The target is the Gnk2-homologous domain of Arabidopsis thaliana cysteine-rich receptor-like protein kinase 14.

Target sequence: QECGKTGFFVPQSRYETNRGLLLSSLPSNVSARGGFYNSSIGQGPDRVYALGMCIEGAEPDVCSDCIEYASNLLLDTCLNQTEGLAWPEKRILCMVRYSNSSF

Starting nanobody, numbered sequentially along the chain: QVQLVESGGGLVQTGDSLRLSCAASGRTRLSLTAGWFRQAPGKERELVAAISYSGRRTYYADFAKGRFTISRDNAKNMLYLRMSSLKPEDTAVYYCAANDNVELTIDPEEYEYWGQGTQVTVSS

All structures and binding outcomes here are computational estimates, and none has been measured.

## Mutant 1: R56K, D100E

Problem: The starting nanobody is the first reference. What happens with R56K in CDR2 and D100E in CDR3?

Solution: Predicted affinity is about the same. Arg56 hydrogen-bonds to target Ser64 and forms a salt bridge with Glu68, while lysine holds no steady contact. Position 100 trades its hydrogen bond to target Tyr69 for packing on Lys90, near the like-charged Glu89. The lost bonds appear dispensable or offset, and the reference stays.

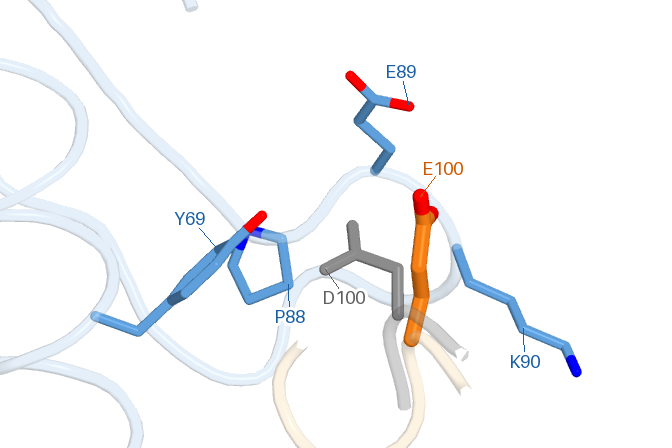
D100E near target Tyr69, Glu89 and Lys90, with the old side chain gray, the new one orange and target residues blue. Here and below, any dashes link polar atoms that lie close in one sampled model; the text goes by what most predictions agree on, which may be fewer bonds.

## Mutant 2: L30M, D100L

Problem: How does L30M in CDR1 fare alongside D100L?

Solution: The mutant ranks level with the reference and is set aside. Leu30 only grazes target Tyr69, whereas Met30 makes a backbone hydrogen bond to it. Leu100 gives up the aspartate's bond to Tyr69 and rests against target Lys90, suggesting that position 100 need not be acidic.

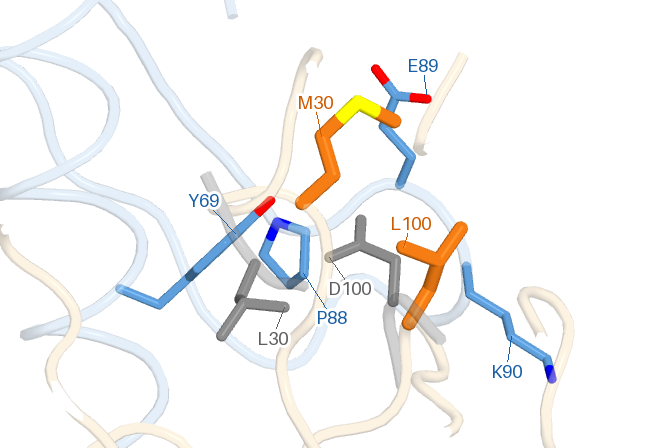
D100L and L30M with target Tyr69, Pro88, Glu89 and Lys90.

## Mutant 3: Y53Q, R56F, D100E

Problem: What if D100E comes with Y53Q and R56F in CDR2?

Solution: The mutant ranks far worse, with no reliable placement on the target. In the reference, Tyr53 lies against the target's helical Glu68 and Tyr69 and hydrogen-bonds to Asn72. Losing that ring, or the Arg56 charge beside an acidic surface, could be responsible.

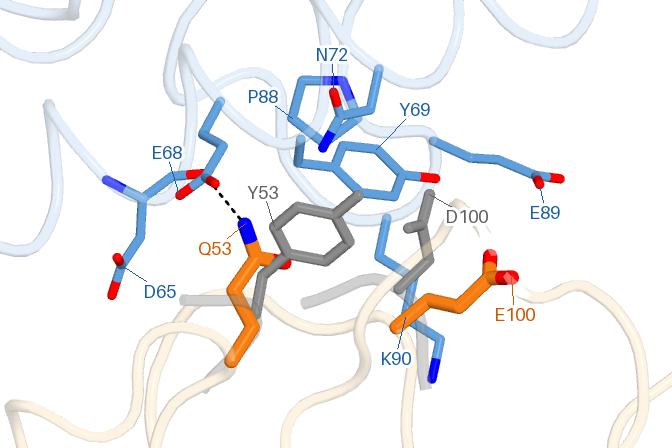
Y53Q and D100E with target Asp65, Glu68, Tyr69, Asn72 and Lys90.

## Mutant 4: R29N, D100E, E103T

Problem: How does D100E do with R29N in CDR1 and E103T in CDR3?

Solution: Predicted affinity decreases. Asn29 packs on target Leu73 but drops the arginine's salt bridge to Asp76. Thr103 loses the bridge to target Arg91 and finds no lasting replacement, while Glu100 retains the bond to Tyr69. The lost charge pairs are plausible causes, though neither is tested separately here.

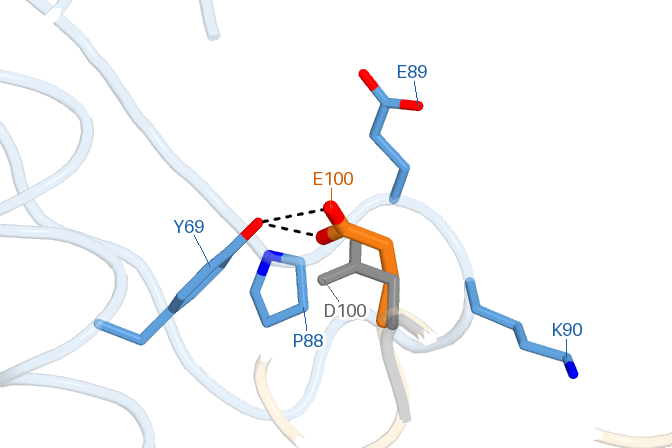
D100E with target Tyr69, Pro88, Glu89 and Lys90.

## Mutant 5: R29L, R57F, N99I

Problem: What comes of one hydrophobic change in each CDR: R29L, R57F and N99I?

Solution: The trio is predicted to diminish binding sharply, and its docking is uncertain. Asn99 hardly meets the target, but Arg29 and Arg57 pair with target Asp76 and Asp65. Uncharged replacements cannot form those bridges, which may contribute.

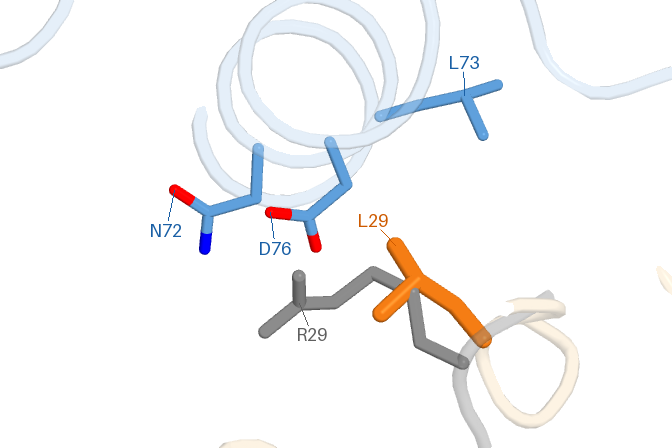
R29L with target Asn72, Leu73 and Asp76.

## Mutant 6: L30W, S54H, E110K

Problem: What do L30W, S54H in CDR2 and E110K in CDR3 do together?

Solution: The mutant underperforms in silico and yields no trustworthy complex. Histidine may crowd the spot where little Ser54 hydrogen-bonds to target Asp65. Lysine also puts a positive charge where the Glu110 backbone binds target Lys90, and tryptophan adds bulk near Tyr69. Any of these could hurt.

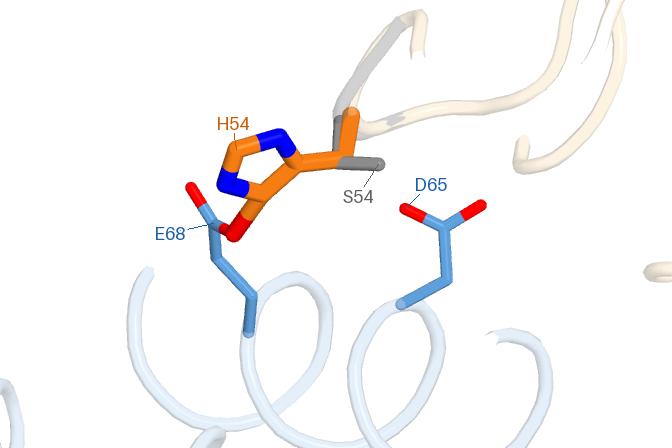
S54H with target Asp65 and Glu68.

## Mutant 7: N101L, T105Q

Problem: How do N101L and T105Q, both in CDR3, compare?

Solution: The pair is predicted to boost binding and becomes the reference. Asn101 merely brushes Lys90 in a target loop, while leucine packs against it, plausibly suiting the lysine's hydrocarbon stem. Position 105 has no stable contact either way. Binder Val102 and Glu103 gain packing on target Cys66 and Val62, respectively, as Asp100 releases Tyr69. Leucine is the likelier contributor, but it is not isolated.

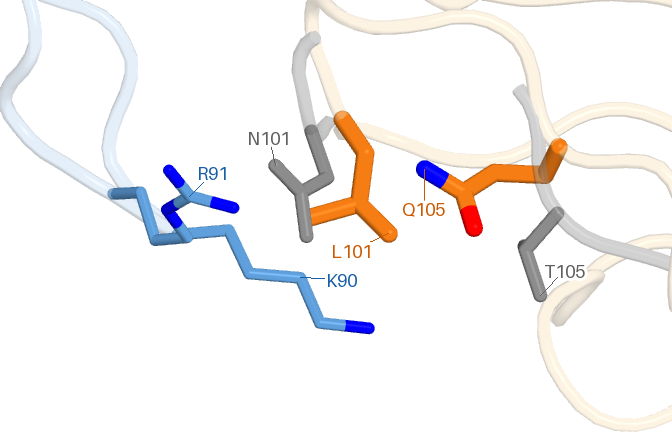
N101L and T105Q with target Lys90 and Arg91.

## Mutant 8: Y53M

Problem: What does Y53M do alone?

Solution: It ranks worse. Methionine still touches target Tyr69 but loses the packing on Glu68 and the hydrogen bond to Asn72. Binder Arg56 also swaps its bridge to target Glu68 for one to Asp61. Tyrosine's broad ring and polar tip seem to suit this helix better than a flexible hydrophobic chain.

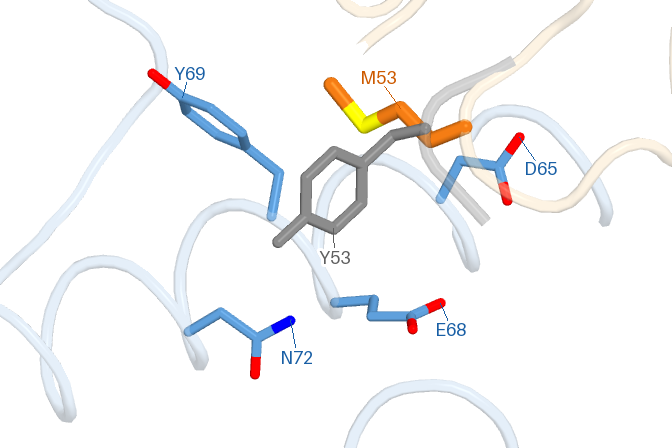
Y53M with target Asp65, Glu68, Tyr69 and Asn72.

## Mutant 9: S54W, R56L

Problem: What follows from S54W and R56L in CDR2?

Solution: Predicted affinity falls steeply, and no convincing bound arrangement emerges. In the reference, Ser54 and Arg56 form a polar network with target Ser64, Asp65 and Glu68. Two hydrophobic side chains, one very bulky, probably fit this acidic patch poorly.

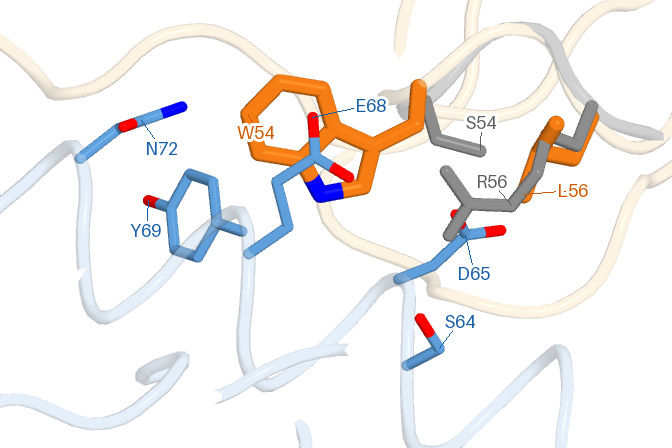
S54W and R56L laid onto the reference's pose, with target Ser64, Asp65 and Glu68.

## Mutant 10: R29H, Y53H

Problem: How do two histidines, R29H and Y53H, perform?

Solution: They underperform the reference in silico. His29 loses the bridge to target Asp76 and only skims Tyr69 and Leu73. His53 preserves tyrosine's contacts with target Glu68, Tyr69 and Asn72. The cost may lie in sparse contact at 29 or the smaller ring at 53.

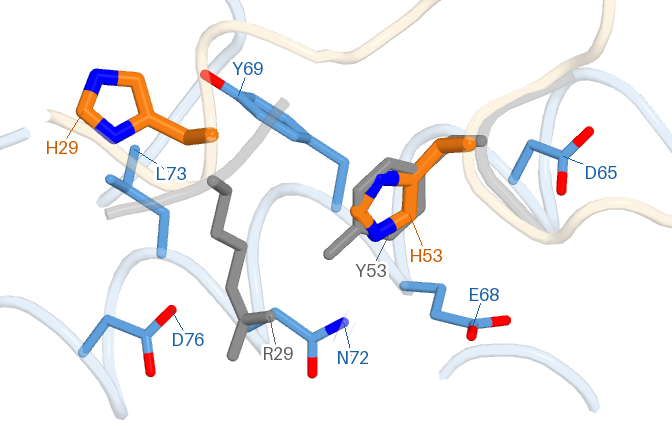
R29H and Y53H with target Glu68, Tyr69, Asn72, Leu73 and Asp76.

## Mutant 11: R29I

Problem: What is the effect of R29I by itself?

Solution: Predicted binding is essentially unchanged, so the reference stays. Isoleucine exchanges the salt bridge to target Asp76 for packing on Asn72. The bridge therefore looks replaceable, and its loss alone is unlikely to explain the earlier setbacks involving position 29.

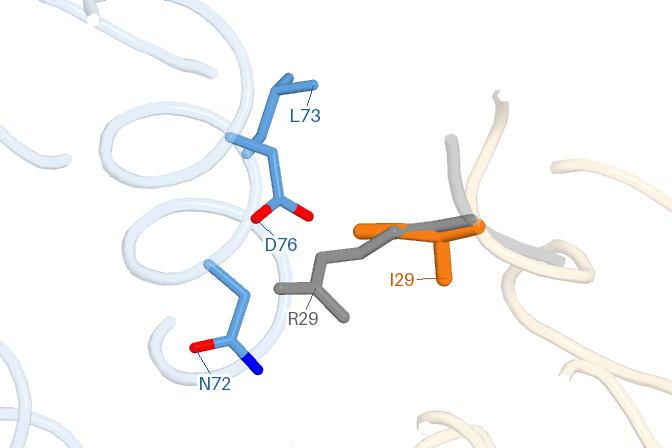
R29I with target Asn72, Leu73 and Asp76.

## Mutant 12: L32Y, Y53D, E103D

Problem: Where do L32Y in CDR1, Y53D and E103D lead?

Solution: The mutant ranks much worse and cannot be docked with confidence. Aspartate at 53 removes the ring and brings negative charge toward target Asp65 and Glu68, a likely mismatch. Tyrosine at 32 could also crowd target Tyr69, and the shorter Asp103 might not reach Val62.

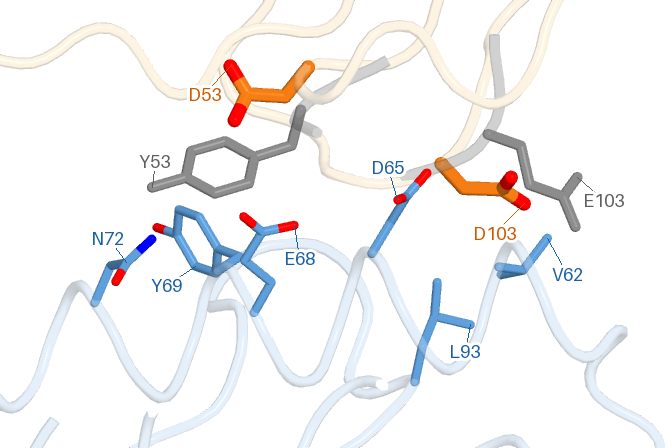
Y53D and E103D with target Val62, Asp65, Glu68, Tyr69, Asn72 and Leu93.

## Mutant 13: S52D, Y53L, R57I

Problem: What happens when CDR2 takes S52D, Y53L and R57I?

Solution: These changes are predicted to diminish binding greatly, leaving the binding mode unresolved. Ser52 and Arg57 both engage target Asp65 in the reference. The mutant offers it a like charge and a hydrophobe instead, while also losing the Tyr53 ring, so several penalties may add up.

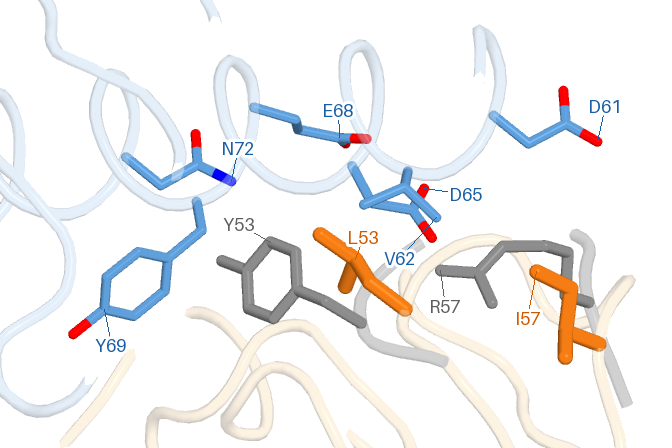
Y53L and R57I with target Val62, Asp65, Glu68, Tyr69 and Asn72.

## Mutant 14: L32I

Problem: Does the isomer swap L32I matter?

Solution: Predicted affinity increases, making this the new reference. Both side chains rest on target Tyr69. Elsewhere, binder Arg29 and Val102 gain packing on target Asp76 and Pro88, respectively, while Ser54 loses its backbone bond to Asp65. Isoleucine's branching may subtly reseat the loops, but the contacts give no clear explanation.

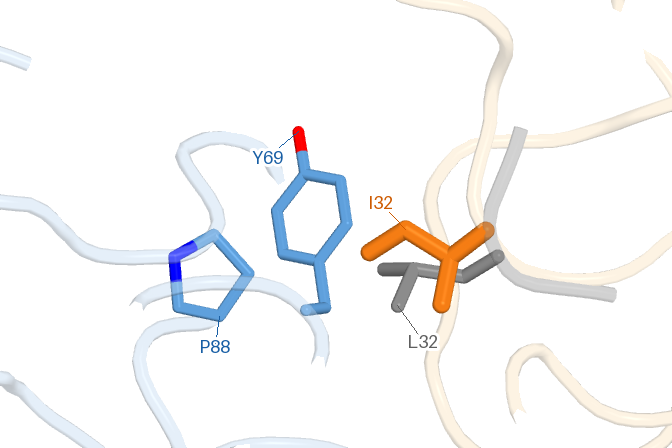
L32I with target Tyr69 and Pro88.

## Mutant 15: R29I, S31I

Problem: How does R29I fare now, paired with S31I in CDR1?

Solution: The mutant outperforms in silico, and both changes carry forward. Ile29 leaves target Asp76, packs on the hydrophobic Leu73 and makes a backbone hydrogen bond to Tyr69. Ile31 just grazes that tyrosine, where serine had no steady contact, and binder Asp100 gains a bridge to target Lys90. Since R29I was neutral earlier, the gain may depend on Ile31, Ile32 or both.

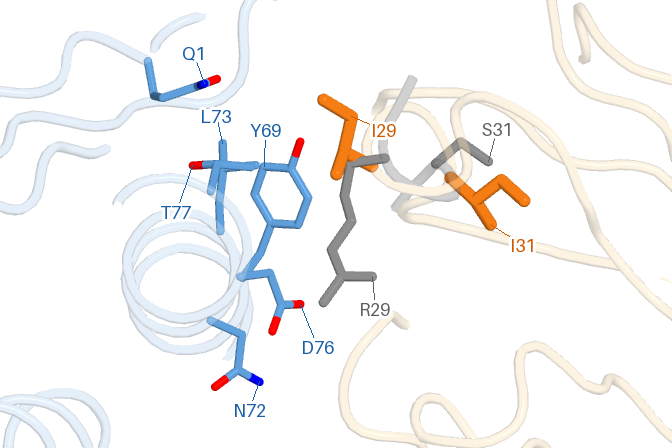
R29I and S31I with target Tyr69, Asn72, Leu73 and Asp76.

## Mutant 16: S52G, D100E, I106F

Problem: What results from S52G and D100E with I106F in CDR3?

Solution: The combination ranks better and becomes the reference. Gly52 gives up serine's hydrogen bond to target Asp65, but binder Tyr53 and Ser54 gain backbone bonds to that residue. Glu100 keeps the packing on target Lys90 without the salt bridge, and position 106 makes no steady contact before or after. Glycine may let CDR2 settle closer, though no change can be credited alone.

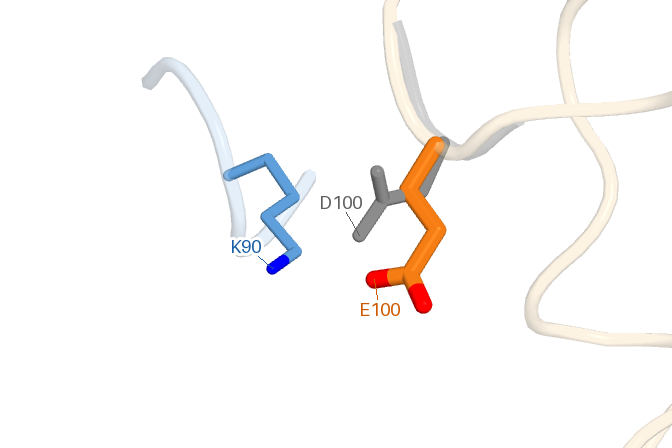
D100E with target Lys90.

## What the target wants

Mutant 16 is the best design overall and ranks far above the start, with a confidently predicted interface. It carries R29I, S31I, L32I, S52G, D100E, N101L, T105Q and I106F.

Final sequence: QVQLVESGGGLVQTGDSLRLSCAASGRTILIITAGWFRQAPGKERELVAAIGYSGRRTYYADFAKGRFTISRDNAKNMLYLRMSSLKPEDTAVYYCAANELVELQFDPEEYEYWGQGTQVTVSS

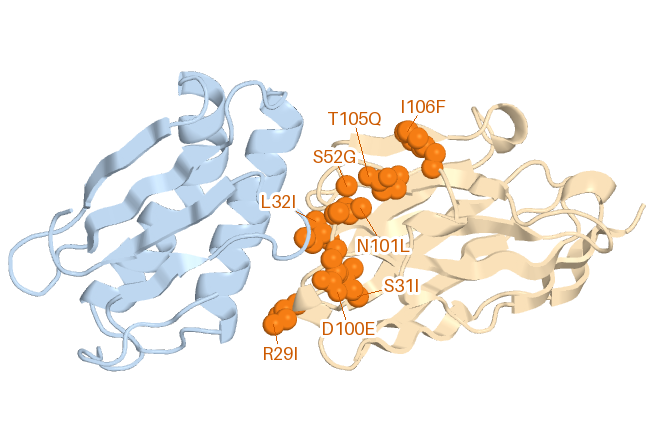
The final complex, with the target pale blue, the binder pale orange and side chains that differ from the start as orange spheres.

Against the target's helical surface, the predictions favor a polar, positively charged CDR2. Binder Ser54, Arg56 and Arg57 converge on target Asp65, while Tyr53 spans Asp65, Glu68, Tyr69 and Asn72. Every mutant replacing Tyr53 ranks worse, although only methionine is tested alone. In CDR1, they favor branched hydrophobes, with Ile29 on target Leu73 and Ile32 on Tyr69.

At the target's loops, they favor a CDR3 that mixes packing with negative charge. Binder Leu101 lies on target Arg91, and Val102 on Cys66, Pro88 and Leu93. Binder Glu103 and Glu112 pair with target Arg91 and Lys90, respectively, while position 100 appears tolerant.

The predictions disfavor bulk at binder position 54, hydrophobes at 56 or 57, added acids in CDR2 and replacing Glu103 or Glu110. Those warnings all come from combined changes, so each remains an inference.